Designing a minibinder against a fungal 3,4-dihydroxy-2-butanone 4-phosphate synthase

The starting design is a 78-residue minibinder with three helices, and it has no reliably predicted position on its target, a fungal 3,4-dihydroxy-2-butanone 4-phosphate synthase. All structures and effects here come from a prediction model, not from measurement, and real binding may differ.

Target: MFDSIEAALDDFRVGRFVIIMDDETRENEGDLVLAAQYMTPEKMAFMVRYTSGLVCVPLTAERLDLLDIPMMVACNTDKMKTAYTVTVDFNETSTGISARDRALTVRMLVDPSVTDPQLFNRPGHVLPLKAREGGVLVRQGHTEAAIDADMCKLSGLHLGAAICELVKEDGSMSRRDDCLIFSKEYNIRIITIHSLIEYIQSKNEK

Starting design: MSRLEEFMDMMREELGMNDDDPEDEEFMRRFERMMRRIGRAEDFDEGEFTPEERREQRELWQEFVERHEAYRERRARR

The two are predicted to dock like this:
């Protein structure tokens, strides 16, 4: 069964993975999610091993502007489409591909002391995403659910997370039951975007 | 739909890719293959990619950037 939002936030806040499932009409796919500030080579290796490996980092528009990371394609704000930016590698990586290098890039993307756009090479191997202002209440996607406005902000963390889609051993996308089994096997909290939305709405009187 | 599939669909729209153009289709196929290969790379600095493969990755990313800029410029001119 799915975990409470409070239980997931407790884990997320201390640098543990959580799984966030989308709605049933969206293929019931789940993302492995980690606050970007806690990314380590070991956690990146775990993420890459059990996901598609296309590691994305939702960031605020403010952060992306500060680092001068533009949209990858010139698309108008499509409410249903993910807002991909150009890919990046942190300047001090080697190839940029390894778990060590991708973990460094992910951490530097959210490190508030990192403000110089020239510290990121373009293109790279980590894919920032532009989160819609207003969070998951405005757009019900993994980008917003995992991001700064919701999980990170509710946890008091630097705004940004690493997300990647869970896959089965044959490389096909993990569905609801696959993600529930994975959650149990690895003791990772699992929540839904729907439950997160309800939680946020209940907290809005605060 | 996987995030890679969604990204490739968006590329077709945003870059003005023509499915009937063999050059566009070959670029899209090579780029998608590259993305899947990068996704499977684990804790290896260079062990899973040959120097030739790394060169191809850099070339494909550069070509993507050039196609994106060219298409955006054409759309801006109308």

Each variant is compared with the parent sequence, the best design so far. Mutations always refer to the binder.

1. What does F7I do in helix 1? Prediction: It improves computed binding. The binder now adopts a defined pose, with I7 against the target's Y84. The smaller, branched side chain may fit beside that ring better than phenylalanine. This variant becomes the parent sequence.

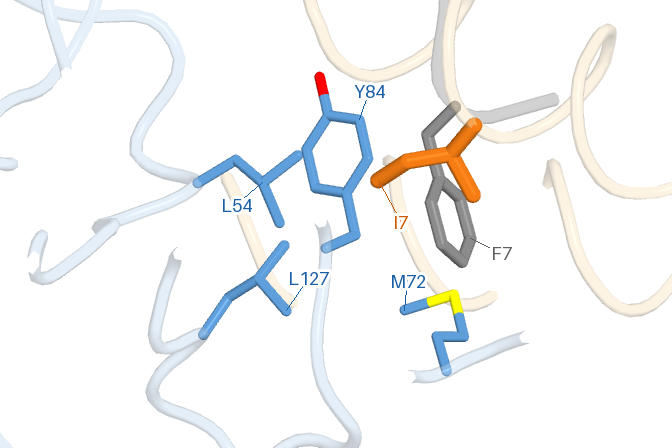
F7I near target L54, M72, Y84 and L127, with the old side chain gray, the new one orange and target residues blue. Dashes in these pictures mark polar contacts in a single prediction; the text follows the consensus of the predictions, so the two can differ.

2. How does W61Y in helix 3 fare? Prediction: It is about level by the score. Packing moves from target T87 and P123 to V86, while binder R40, F44 and E46 lose contacts. Another aromatic ring seems adequate in this background, but W61 stays.

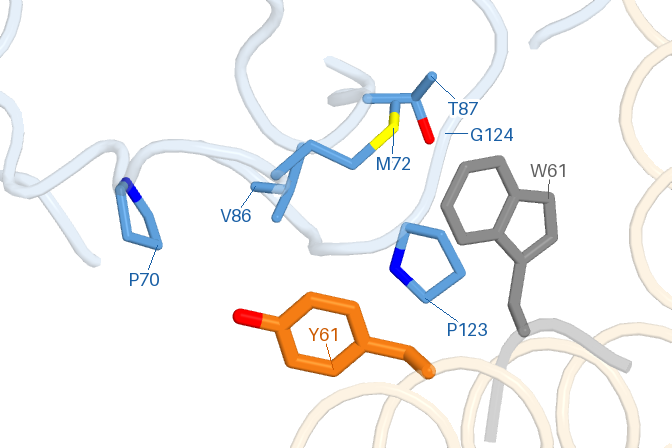
W61Y near target M72, V86, T87 and P123.

3. What follows from R3L in helix 1? Prediction: Computed binding goes down sharply. R3 forms a salt bridge with target D31, makes backbone hydrogen bonds with Y84 and E165, and lies against I163. With leucine, no dependable pose remains, suggesting that this acidic pocket needs the positive charge.

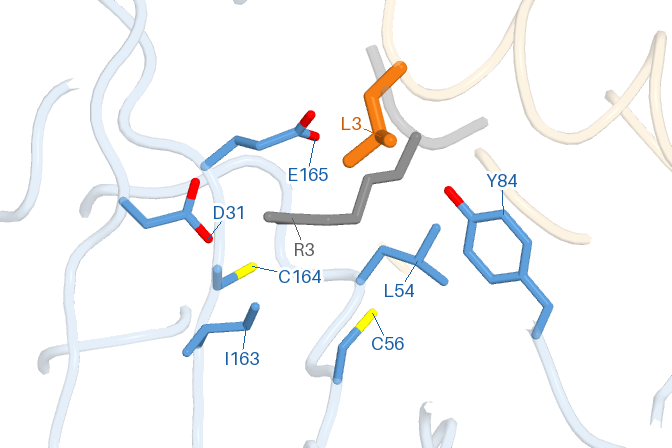
R3L laid onto the parent's pose, near target D31, Y84, I163 and E165.

4. What about D43K, in the loop after helix 2? Prediction: It is harmless, with no gain. D43 only grazes target S98 and A99, and lysine finds no lasting partner. Binder A41 and E46 lose hydrogen bonds, yet the charge at this peripheral position seems to matter little.

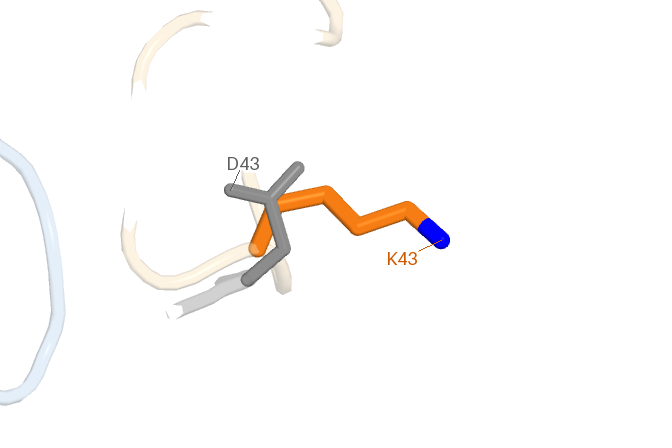
D43K, with no target residue near enough to draw.

5. What is the effect of E46Q in the same loop? Prediction: Computed binding hardly moves. E46 hydrogen-bonds to target S94 and rests on T95, but lies near the similarly charged D101. Glutamine keeps no stable contact, so relief from repulsion may offset the lost bond.

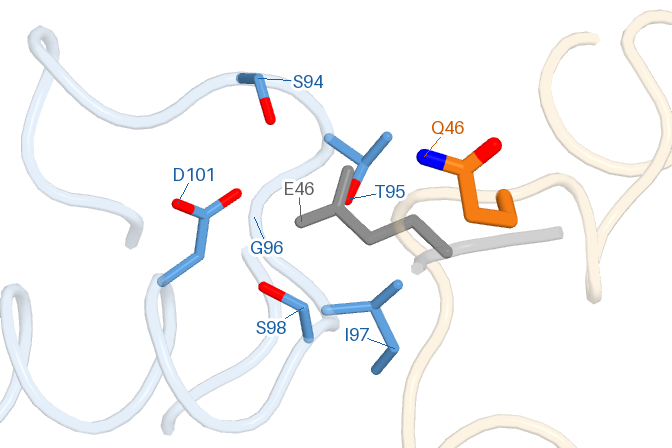
E46Q near target S94, T95 and D101.

6. How does H68I in helix 3 compare? Prediction: It roughly ties with the parent sequence. Isoleucine still touches target M72 but gives up histidine's hydrogen bond to that residue's backbone and its contact with V73. New packing between binder V65 and target P123 may compensate.

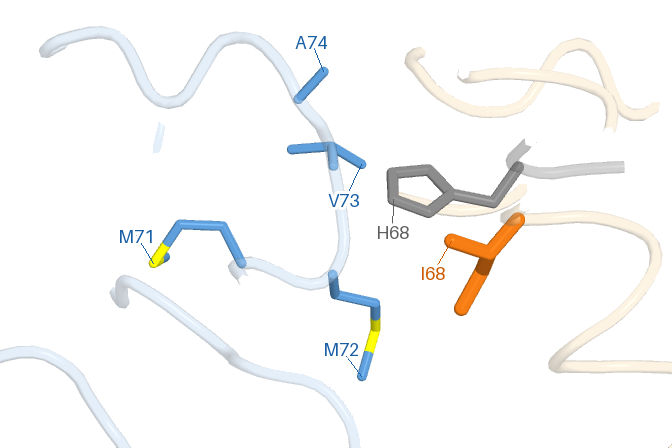
H68I near target M72, V73 and A74.

7. What happens with the loop mutation E46K? Prediction: It is neutral for computed binding. Lysine drops the contacts with target S94 and T95 and forms no salt bridge with D101, while binder A41 loses its bond to target R102. Together with E46Q, this suggests that the glutamate is dispensable.

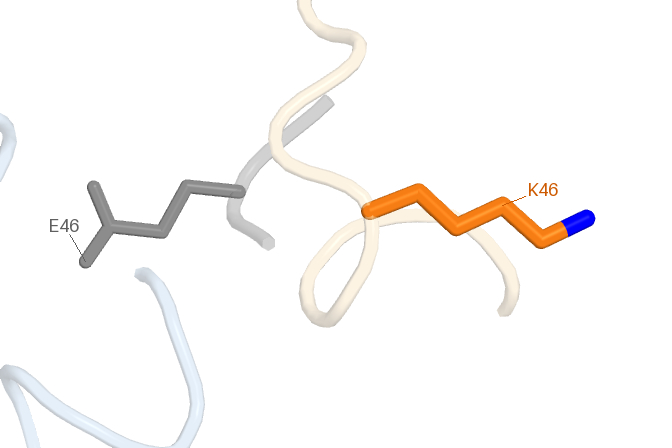
E46K, with the old binder laid onto the new pose and no target residue within drawing range.

8. Where does R3E in helix 1 leave the design? Prediction: It is inferior by the score. The pose again becomes uncertain. Glutamate would face the target's acidic D31 and E165, although the failure of uncharged leucine suggests that losing arginine is damaging enough by itself.

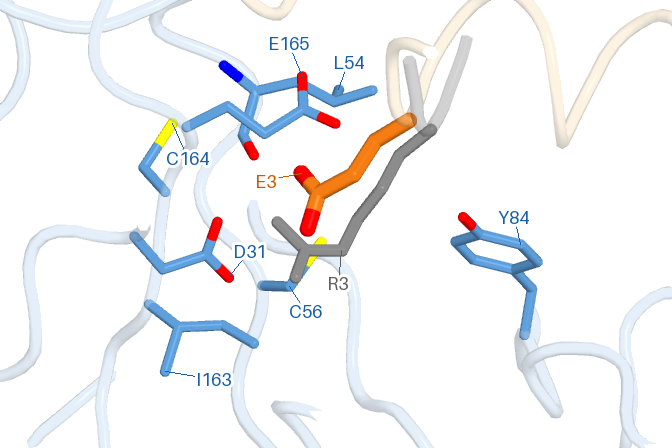
R3E near target D31, Y84, I163 and E165.

9. What does the loop mutation F49D do? Prediction: Computed binding goes up substantially. Phenylalanine rests on target I97, whereas aspartate hydrogen-bonds to H125 and engages T95 through packing and a backbone hydrogen bond. Binder E48 also gains target S94 and T95, and binder Q57 reaches P123, though binder M10, R40 and A41 lose contacts. A short hydrogen-bond acceptor probably seats the loop better on this polar patch. The parent sequence now carries F7I+F49D.

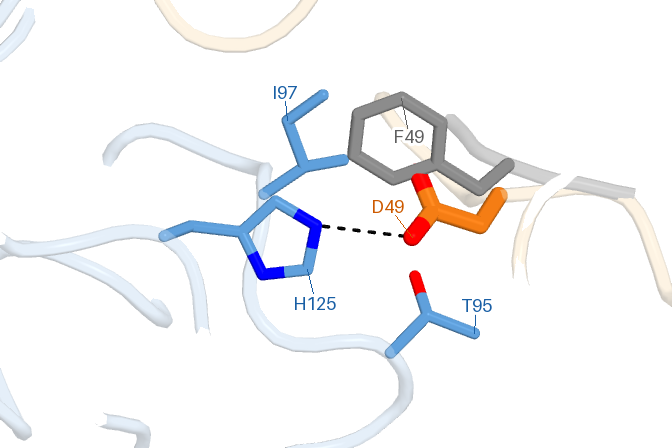
F49D near target T95, I97 and H125, with the old binder laid onto the new pose.

10. How does E14M in helix 1 turn out? Prediction: It is very harmful. Both side chains lie against target V73. Binder H68 loses its own contact with V73, while binder M10 gains Y84. These small shifts do not explain so large a drop.

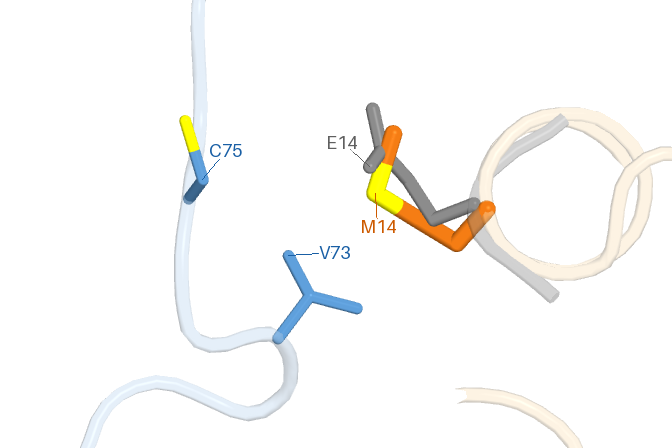
E14M near target V73 and C75.

11. What comes of G39M in helix 2? Prediction: It is far inferior by the score. Glycine just skims target V48, S52, G53 and L54, while methionine presses on the last three. Binder E48, D49 and R54 lose contacts with target S94 or T95, so the added bulk may push the loop out of place.

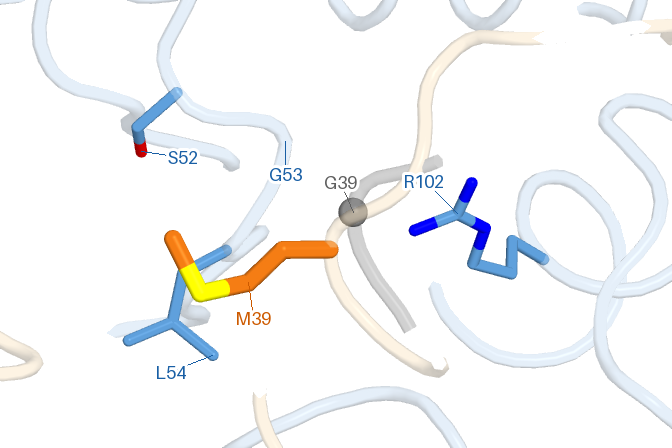
G39M near target S52, G53 and L54.

12. And D49V in the loop? Prediction: It is expected to impair binding. Valine turns to target I97, as phenylalanine did, and the hydrogen bonds to T95 and H125 disappear. Binder E48 loses target S94, and binder Q57 swaps P123 and G124 for H125. Aspartate's advantage therefore seems to involve its polarity as well as its small size.

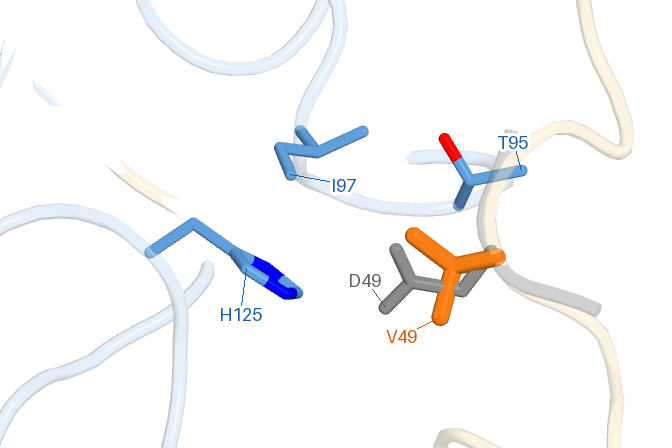
D49V near target T95, I97 and H125.

13. What does E6L do in helix 1? Prediction: Computed binding falls steeply. E6 both hydrogen-bonds to and lies against target Y84, which leucine hardly reaches. Binder R3, F44 and H68 also lose contacts, although binder M10 gains Y84. The glutamate probably helps hold helix 1 in register.

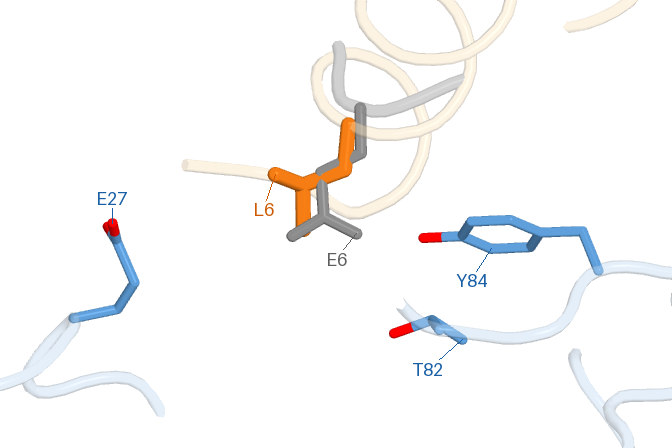
E6L near target E27, T82 and Y84.

14. How does W61Y fare in the present parent sequence? Prediction: This time it is harmful. Tryptophan now spans target M72, V86, T87 and P123, while tyrosine reaches only V86 and P123. Binder M1, R3 and F44 lose contacts too. The larger ring seems to matter more in this pose, so a mutation's effect can depend on its background.

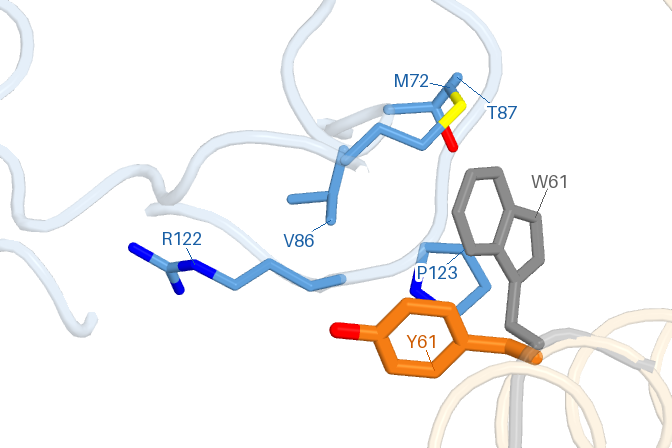
W61Y near target M72, V86, T87 and P123.

15. What is the result of R37W in helix 2? Prediction: Computed binding goes down. Arginine only brushes target I97 and H125, and tryptophan adds no real packing. Binder Q57 trades target P123 and G124 for H125, as it does with D49V. That rearrangement may contribute, but the cause is unclear.

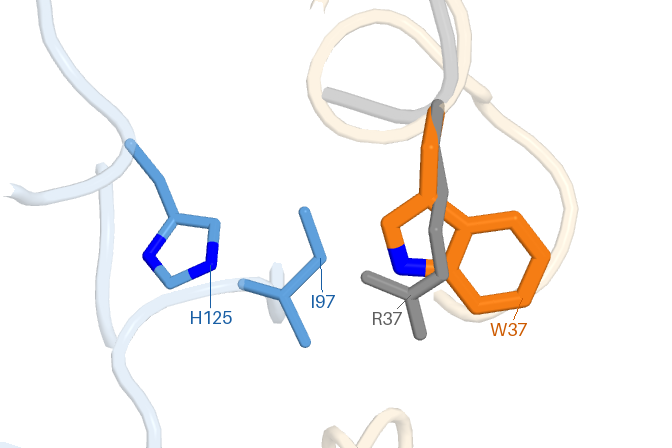
R37W near target I97 and H125.

16. What happens with I38E in helix 2? Prediction: It is expected to impair binding severely. I38 sits against target H125 and makes a backbone hydrogen bond with R102. With glutamate, the binder has no reliable placement, perhaps because a charge is costly in this snug spot.

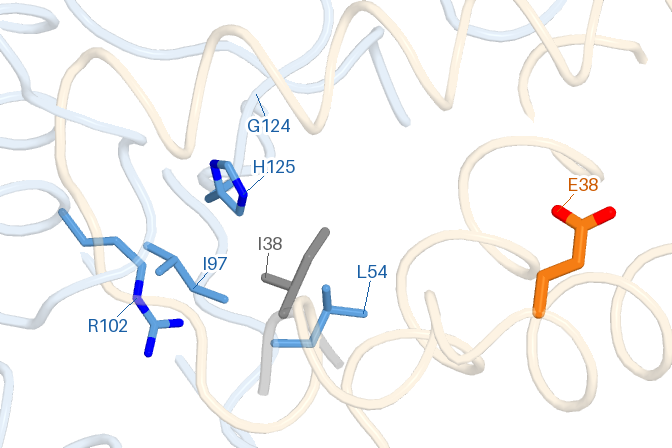
I38E laid onto the parent's pose, near target L54, R102 and H125.

The best design overall is F7I+F49D, which is far superior to the start by the score and has a confidently predicted interface.

Final design: MSRLEEIMDMMREELGMNDDDPEDEEFMRRFERMMRRIGRAEDFDEGEDTPEERREQRELWQEFVERHEAYRERRARR

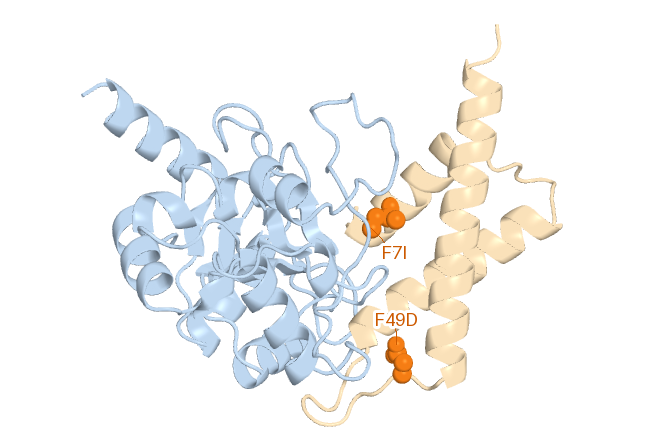
The final complex, with the target pale blue, the binder pale orange and the side chains that differ from the start as orange spheres.

What does this target want from a binder? In helix 1, the predictions favor arginine at position 3 for the target's acidic D31 and E165, glutamate at 6 to hydrogen-bond with Y84, and isoleucine over phenylalanine at 7, against M72 and Y84. In helix 2, they favor hydrophobic isoleucine at 38 against target H125 and tiny glycine at 39. Loop position 49 does best with a short polar side chain, aspartate, reaching target T95 and H125. In helix 3, tryptophan's broad ring at 61 covers target M72, V86, T87 and P123.

Binder positions 43, 46 and 68 tolerate the mutations tried, though only before F49D is introduced. The predictions argue against removing the positive charge at 3, adding charge at 38 or bulk at 39, and placing hydrophobic side chains at 6, 14, 37 or 49.